A methionine lies exposed on a helix of the target, an oily side chain right beside a positively charged arginine. The target is thioredoxin-2-like isoform X1 from Paramacrobiotus metropolitanus, and the binder is a helical miniprotein of 92 residues.

Target sequence: MPSPQDIPSRGSMERLLSTAGNDLIIAEFYVNWCGNCTKIAPAYEEMAQKYGNNAQFVKVDLDKTGDIHPEYGVTSTVSPTFVFIKNGVAIDRFQGSNARMLEAAIQRHV

Starting binder: MVSARELLERVRRDPGSAGEVVDEVAPILKAMIRRGGYSEDELDAILDILEIIFEEAGREEAARYEERMARRLGGRSSLAEDILDYMRSLRR

Backbone model:
């Protein structure tokens, strides 16, 4: 899969988490009216292509879903939040729109 | 205090000055943290500086740079932690 998968609901996310086994899941939480979220989108797609054999990349549009995982503490609407999940547990988190820092965060877990 | 762009230009002109430059990056980052904001150009210049520093440094020297940065930044800001994590990624 060359691009991040849209997750439309909490139920869809729960199914992904329950079937992921030991896979790393990288989940972007964003809104479409956030300029920083729009800015990083092409880089996130490129990273999904580059690291797709090492992790499953998903994205959650909070305007459509609402805050389906409040336990992740996604509080910003001026920057996207990327949550790194393994075995159902959030193991890391990056909030920002700098592609170089996001890629470095991905590389620490793959 | 020099700007991130000015410091980057100095390091590009003289990459051998990397050890001295670490001490000048910390105040720039502290100002960014204190003000609660930065431009992407400013952050990218900092990341460029760090890459040059780590390219010039040996493994032990790179570890000392990270330790010095951590002590100088001191606080518990997300930007400080992200920068330190980025520096750790450069040591790989």
């Amino acid at each position: 899969m060359p691009s991040p998968q849209d997750i439309p609901s909490r139920g869809s996310m729960e199914r992904l988490l329950s079937t992921a086994g030991n896979d790393l899941i990288i989940a972007e939480f964003y809104v479409n009216w956030c300029g920083n979220c729009t800015k990083i989108a092409p880089a996130y797609e490129e990273m999904a292509q580059k690291y797709g054999n090492n992790a499953q990349f998903v994205k959650v549009d909070l305007d459509k879903t609402g805050d389906i995982h409040p336990e992740y503490g996604v509080t910003s609407t001026v920057s996207p939040t990327f949550v790194f999940i393994k075995n159902g547990v959030a193991i890391d988190r990056f909030q920002g729109s700098n592609a170089r820092m996001l890629e470095a965060a991905i590389q620490r877990h793959v | 205090m020099v700007s991130a762009r000015e410091l980057l230009e100095r390091v590009r002109r003289d990459p051998g000055s990397a050890g001295e430059v670490v001490d000048e990056v910390a105040p720039i980052l502290k100002a960014m943290i204190r003000r609660g904001g930065y431009s992407e150009d400013e952050l990218d210049a900092i990341l460029d500086i760090l890459e040059i520093i780590f390219e010039e440094a040996g493994r032990e020297e790179a570890a000392r740079y990270e330790e010095r940065m951590a002590r100088r930044l001191g606080g518990r800001s997300s930007l400080a932690e992200d920068i330190l994590d980025y520096m750790r990624s450069l040591r790989r």

All structures and effects described here come from a computer model's assessment of the interface, not from measurement.

The methionine is the target's M101, on a helix that also carries R100, A104, A105 and R108. Nearby are its strand residues F94 and Q95 and loop residues G96, S97 and N98. The binder approaches with helices 3 and 5. Every swap is in the binder, and each mutant is compared with the template, the best design up to that point.

## Mutant 1: E81->L + D82->T + D85->V

Three acids on helix 5 change together. E81 has no lasting target contact, D82 rests against F94, and D85 forms a salt bridge with R108. Predicted binding is much stronger, and this becomes the template.

The pose shifts. L81 lies along R108, V85 meets A104 and R108, and T82 sits against M101, A104 and A105 while hydrogen bonding to R108. Binder Y86 loses M101 and A104, and binder E40 its hydrogen bond to N98. Uncharged side chains probably suit this largely nonpolar face, though no single swap can take the credit.

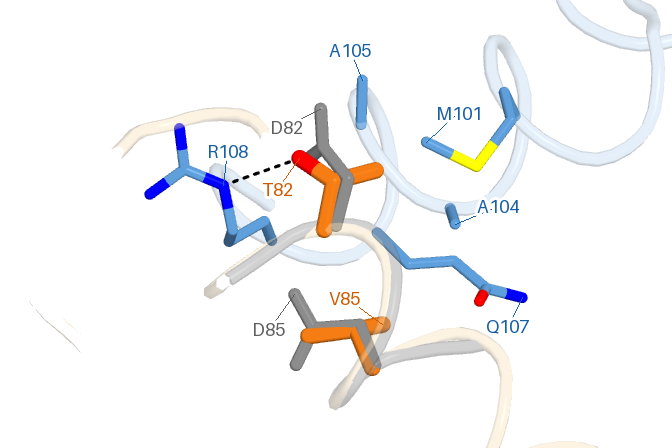
D82->T and D85->V near target M101, A104, A105 and R108, with the old binder laid onto the new pose, old side chains gray, new ones orange and target residues blue. The close-ups each come from a single predicted structure, whose polar contacts are dashed; some don't hold up in repeat predictions, and the text doesn't count them.

## Mutant 2: Y86->M

Y86 leans on the target's R100. Replacing it brings a large predicted loss, and the model finds no convincing placement for the binder. This template may depend on the flat ring supporting the arginine.

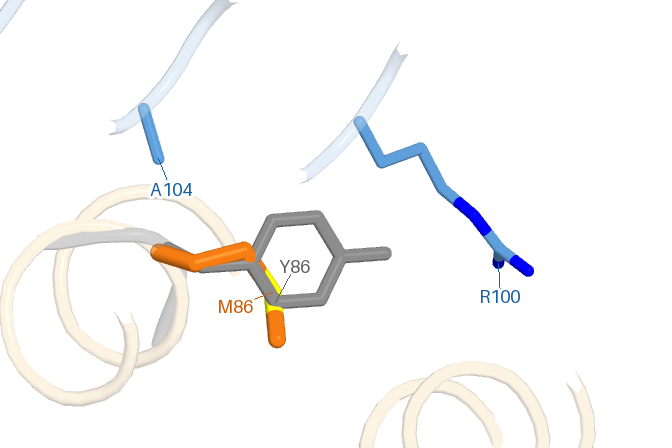
Y86->M beside target R100 and A104.

## Mutant 3: L47->A + E51->K + T82->R

L47 touches R100 and M101, E51 pairs with R100, and T82 contacts M101, A104, A105 and R108. The mutant comes out far behind in the prediction, with no reliable pose. New positive charges near the target's arginines could be responsible, as could the lost bulk at 47.

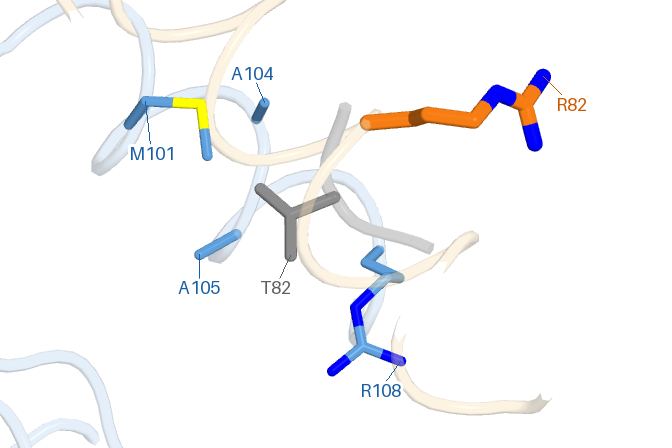
T82->R laid onto the template's pose, near target M101, A104, A105 and R108.

## Mutant 4: Y38->S + E40->F + L81->A

Y38 grazes F94 and Q95, E40 brushes G96, S97 and N98, and L81 lies on R108. Predicted binding is much weaker. S38 has no steady contact, F40 only skims the loop, and A81 still reaches R108. The smaller residues may cover too little surface, but the effects cannot be separated.

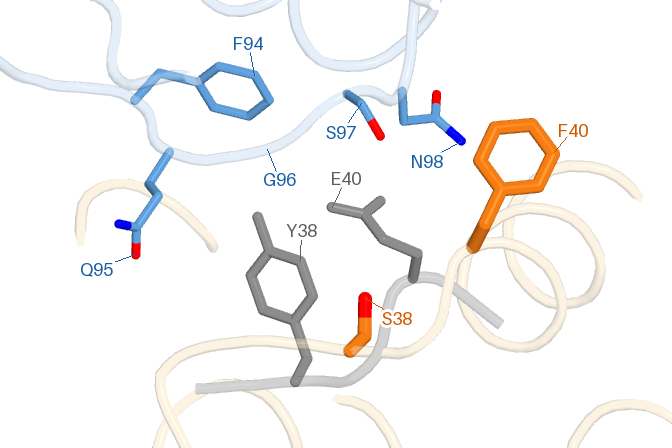
E40->F and Y38->S near target F94 through N98.

## Mutant 5: E40->M

E40, in light contact with the target's G96 to N98 loop, now changes alone. The swap is predicted to be harmful. M40 does settle against N98, so added contact is not enough. This polar loop probably prefers a partner that can accept good hydrogen bonds.

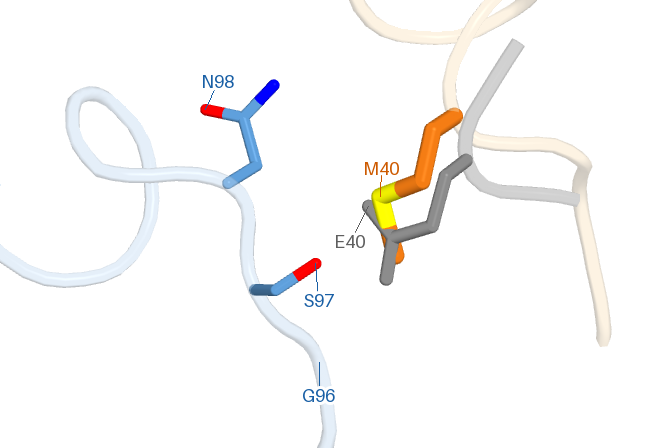
E40->M beside target G96, S97 and N98.

## Mutant 6: V85->L

V85 fits against A104 and R108. Lengthening it by one carbon causes a large predicted loss and leaves the binding pose uncertain. The likely reason is crowding, since a helix lying close over an alanine has little room to spare.

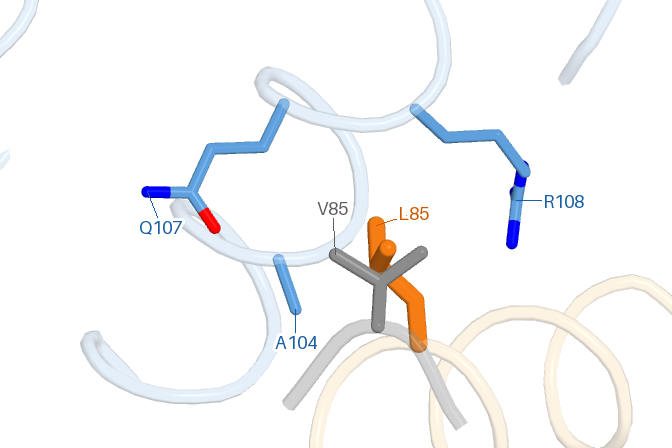
V85->L near target A104, Q107 and R108.

## Mutant 7: L79->F

L79, on helix 5, only just reaches M101. The swap yields a large predicted gain and joins the template. F79 presses properly against the methionine. The ring probably fills space that leucine leaves open, and aromatic faces pair well with methionine's polarizable sulfur.

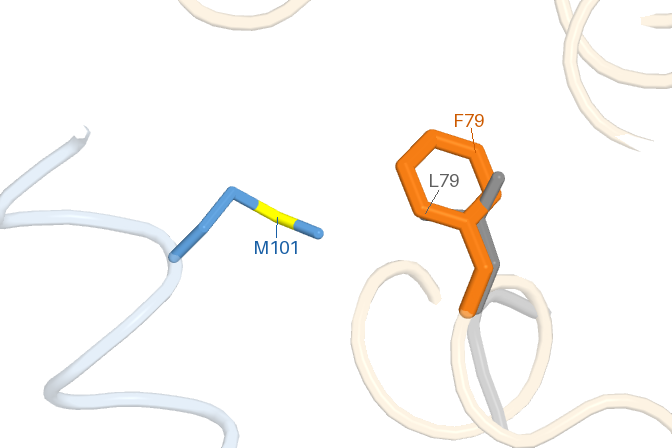
L79->F beside target M101.

## Mutant 8: E51->S

E51 forms a salt bridge with R100. Its replacement is predicted to be harmless, though no improvement, so the template stays. S51 hardly reaches the arginine, while binder Y86 gains a hydrogen bond to it. That bond may compensate, or the salt bridge may be worth little.

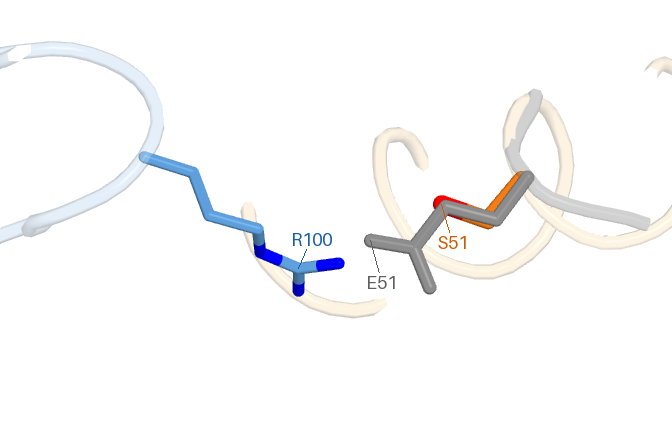
E51->S beside target R100.

## Mutant 9: L47->V

L47 rests on R100 and M101. With valine here, predicted binding is stronger, and the swap is carried forward.

V47 keeps both contacts and adds N98. Elsewhere, binder Y38 gains a hydrogen bond to the Q95 backbone, and binder E40 gains contact with N36 and a hydrogen bond to S79 in another target loop. Binder D44 loses its salt bridge and backbone hydrogen bond to R100. The shorter side chain plausibly lets helix 3 settle toward the loops.

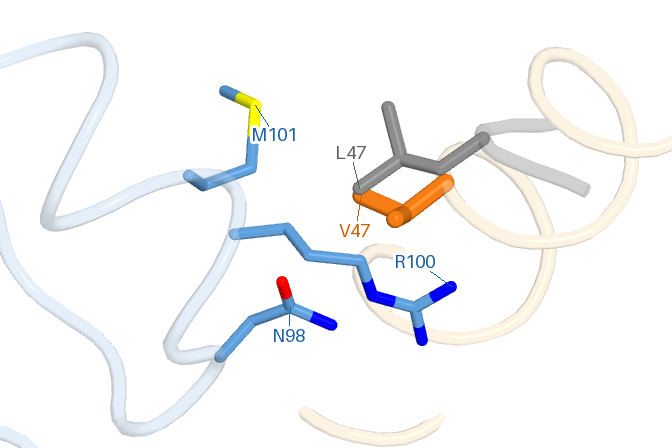
L47->V among target N98, R100 and M101.

## Mutant 10: S17->R + E55->K + Y86->M

S17 and E55 have no steady target contact, while Y86 now touches both R100 and M101. Predicted binding is essentially unchanged, and the template is kept. R17 and K55 stay clear of the target. M86 holds the tyrosine's contacts and adds A104, and binder E51 lies closer along R100. Methionine seems acceptable here, unless the other swaps mask a cost.

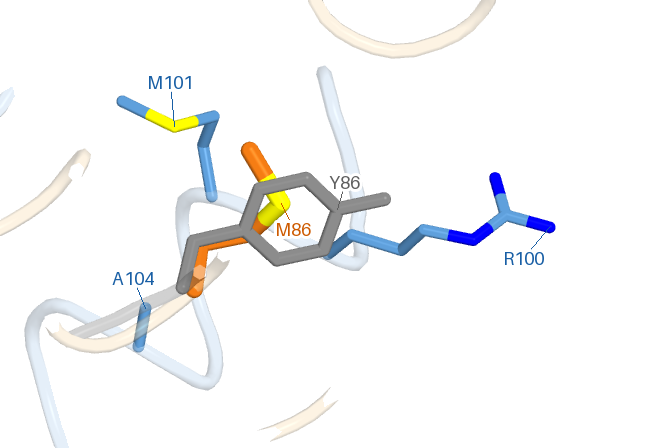
Y86->M near target R100, M101 and A104.

## Mutant 11: E40->L + E51->Y + V85->F

E40 now touches N36 and G96 and hydrogen bonds to S79 and S97, including the S97 backbone. E51 pairs with R100, and V85 meets A104 and R108. The predicted loss is large, and no trustworthy pose emerges. Leucine cannot make the hydrogen bonds at 40, and phenylalanine probably crowds 85, but neither is isolated.

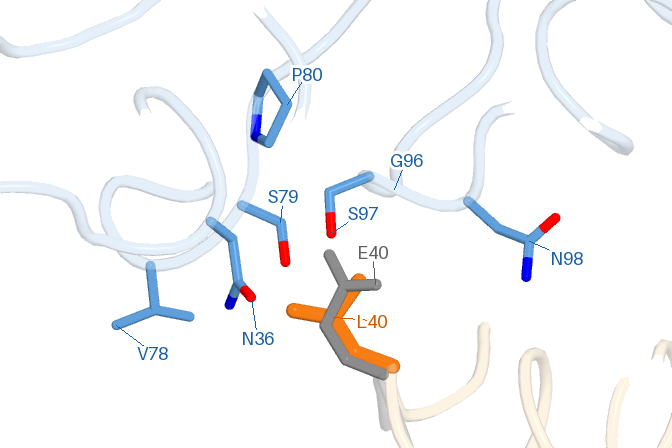
E40->L laid onto the template's pose, near target N36, S79, G96 and S97.

## Mutant 12: Y38->S + E40->M + F79->L

Y38 bonds to the Q95 backbone, E40 to S79 and S97, and binder F79 covers M101. The mutant falls far behind in the prediction.

The pose moves. S38 loses contact, M40 merely brushes the loops, and L79 scarcely reaches M101. Binder L43 also leaves F94 and N98, and V47 leaves N98. Weakening several anchors at once seems to loosen their neighbors too.

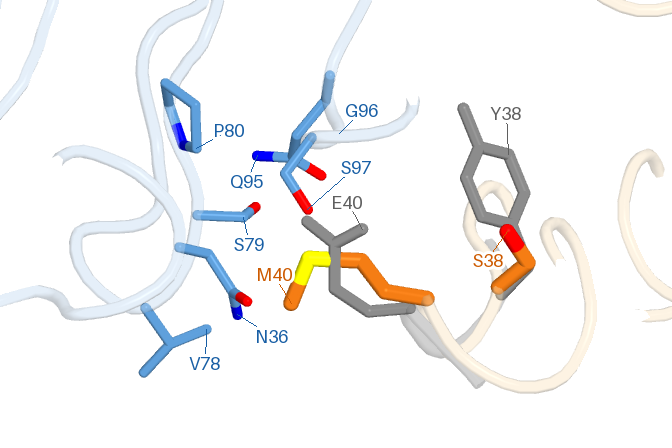
E40->M and Y38->S near target N36, S79, Q95 and S97.

## Mutant 13: Y86->M

Y86, against R100 and M101, changes alone. The swap is neutral in the prediction and is not adopted. M86 touches R100, M101 and A104, and binder E51 and L90 gain close contact with R100.

The same swap carries a large predicted loss in mutant 2. The template has since acquired F79 and V47, which probably secure the interface enough to make the tyrosine dispensable. A swap's effect depends on its background.

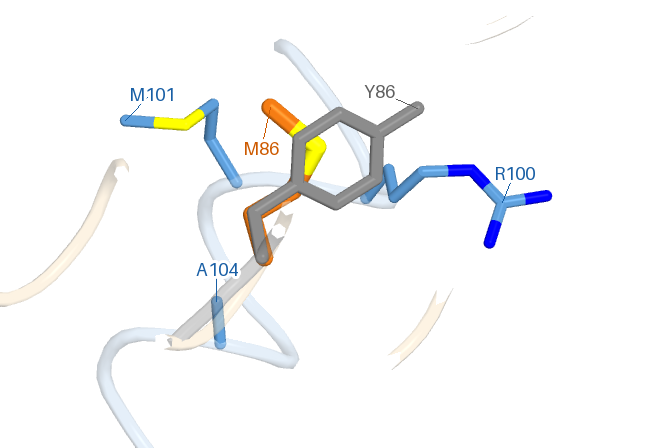
Y86->M alongside target R100, M101 and A104.

## Mutant 14: K30->R

K30, on helix 2, makes no lasting target contact. Predicted binding stays about the same, as does the template. R30 also remains off the interface, so little effect is expected from trading one positive residue for another.

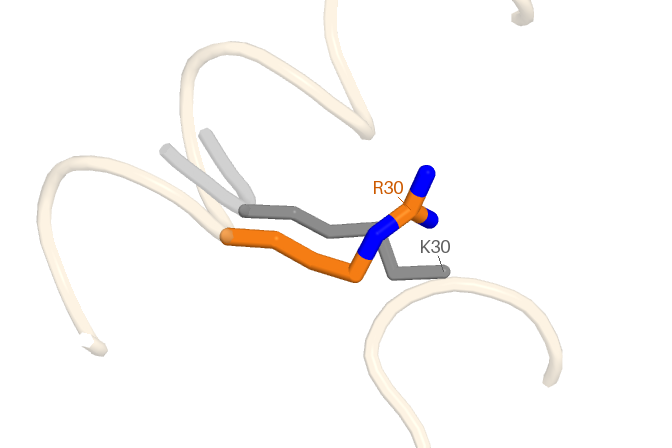
K30->R, with no target residue close enough to be drawn.

## Mutant 15: L43->Y + D48->N + T82->I

L43 nestles against F94, N98 and M101, D48 forms a salt bridge with R100, and T82 contacts the target helix and hydrogen bonds to R108. Predicted binding is far weaker, and the model cannot place the binder with confidence. Extra bulk at 43, the lost charge at 48 and the missing hydroxyl at 82 are all plausible causes.

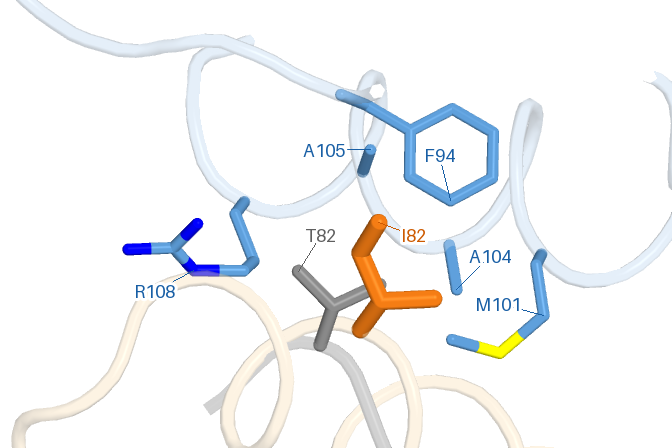
T82->I laid onto the template's pose, near target M101, A104, A105 and R108.

## Mutant 16: E40->L + E51->H + F79->I

E40 bonds to the loop serines, E51 pairs with R100, and F79 lies on M101. Together the swaps are predicted to be very harmful. L40 retains only N36, H51 hydrogen bonds to R100, and I79 makes slight contact with M101. Since position 51 tolerates serine in mutant 8, the other two swaps are the likelier causes.

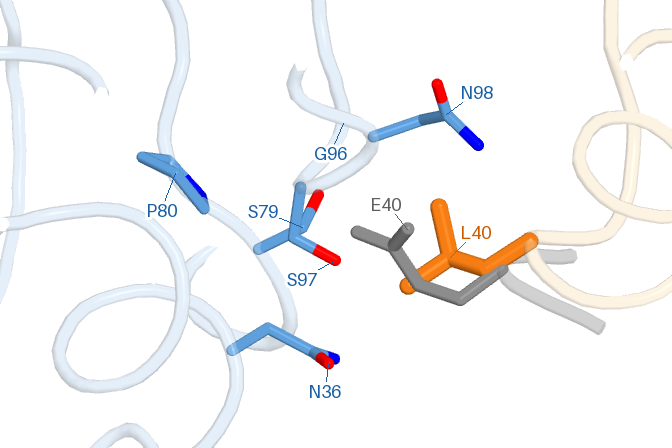
E40->L near target N36, S79 and S97.

## Mutant 17: E40->I + D48->L + Y86->H

E40 holds the target's S79 and S97, D48 pairs with R100, and Y86 touches R100 and M101. The mutant comes out well behind in the prediction, by a large margin and without a dependable pose. Losing the polar bonds of both acids may explain this, though histidine could also contribute.

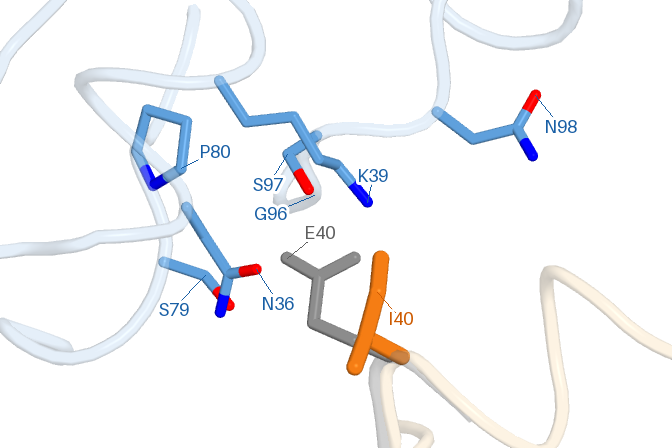
E40->I laid onto the template's pose, near target N36, K39, S79 and S97.

## Mutant 18: E40->N + V47->I + V85->T

E40 hydrogen bonds to the serines, V47 touches N98, R100 and M101, and V85 meets A104 and R108. These conservative swaps bring a large predicted loss.

N40 keeps the hydrogen bonds but loses the close fit against N36, G96 and S97. I47 loses N98, T85 keeps valine's contacts, and binder Y86 slips off M101. Such modest contact changes do not fully explain the size of the effect.

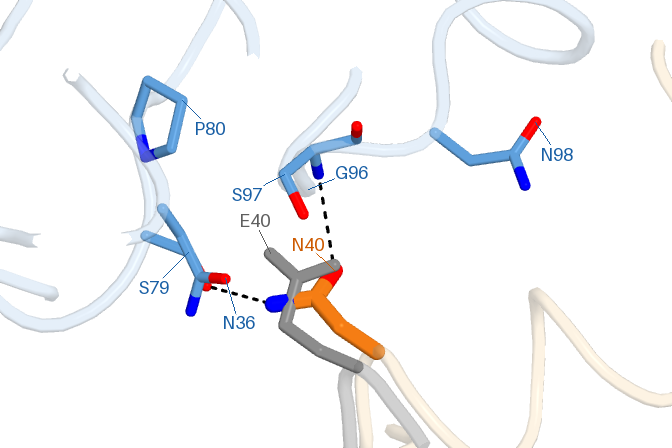
E40->N near target N36, S79, G96 and S97.

## Mutant 19: I83->V

I83 sits against M101. Shortening it makes no clear difference to predicted binding, so the template stands. V83 only grazes the methionine, which its neighbors presumably still cover well enough.

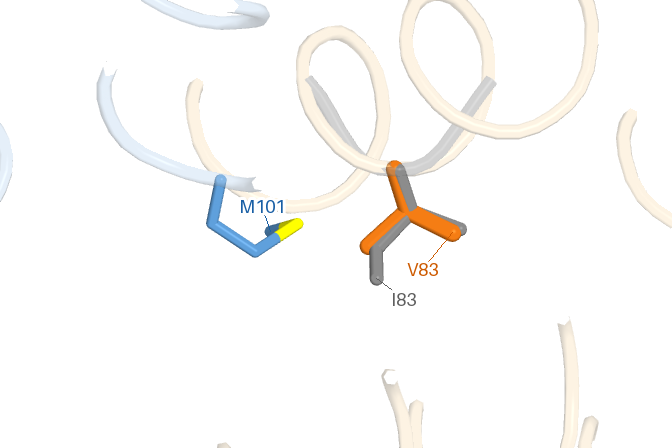
I83->V beside target M101.

## What this target wants

The best design is mutant 9, which carries L47->V + L79->F + E81->L + D82->T + D85->V. Its modelled interface is confident, and its predicted binding is much stronger than the starting binder's.

Best design: MVSARELLERVRRDPGSAGEVVDEVAPILKAMIRRGGYSEDELDAIVDILEIIFEEAGREEAARYEERMARRLGGRSSFALTILVYMRSLRR

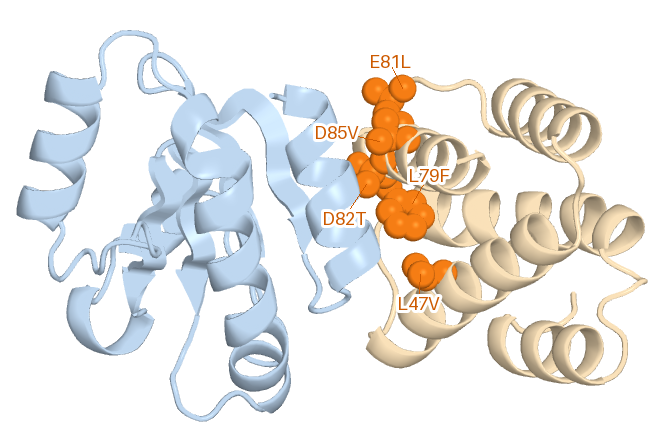
The whole final complex, with the target pale blue, the binder pale orange and side chains that differ from the start as orange spheres.

The predictions favor a close, mostly nonpolar cover for the target's M101, supplied by binder L43, V47, F79, T82, I83 and Y86. Size matters by position: an aromatic ring beats leucine at 79, while the smaller valine beats it at 47. Along the target's A104, A105 and R108, the favored set is L81, T82 and V85 in place of acids, with 85 kept compact.

Polar contacts surround this core. Binder E40 bonds to the target's S79 and S97, Y38 to the Q95 backbone, D44 to K39 and N98, and S78 to D92 and R108. Binder D48 and E51 pair with R100. Serine is tolerated at 51, as are valine at 83 and, once F79 and V47 are present, methionine at 86.

The predictions argue against a hydrophobic residue at 40, extra bulk at 85 and a smaller aliphatic residue at 79. Removing the charge at 48, enlarging 43 and placing positive residues near the target's arginines also look unfavorable, although that evidence comes only from combined swaps.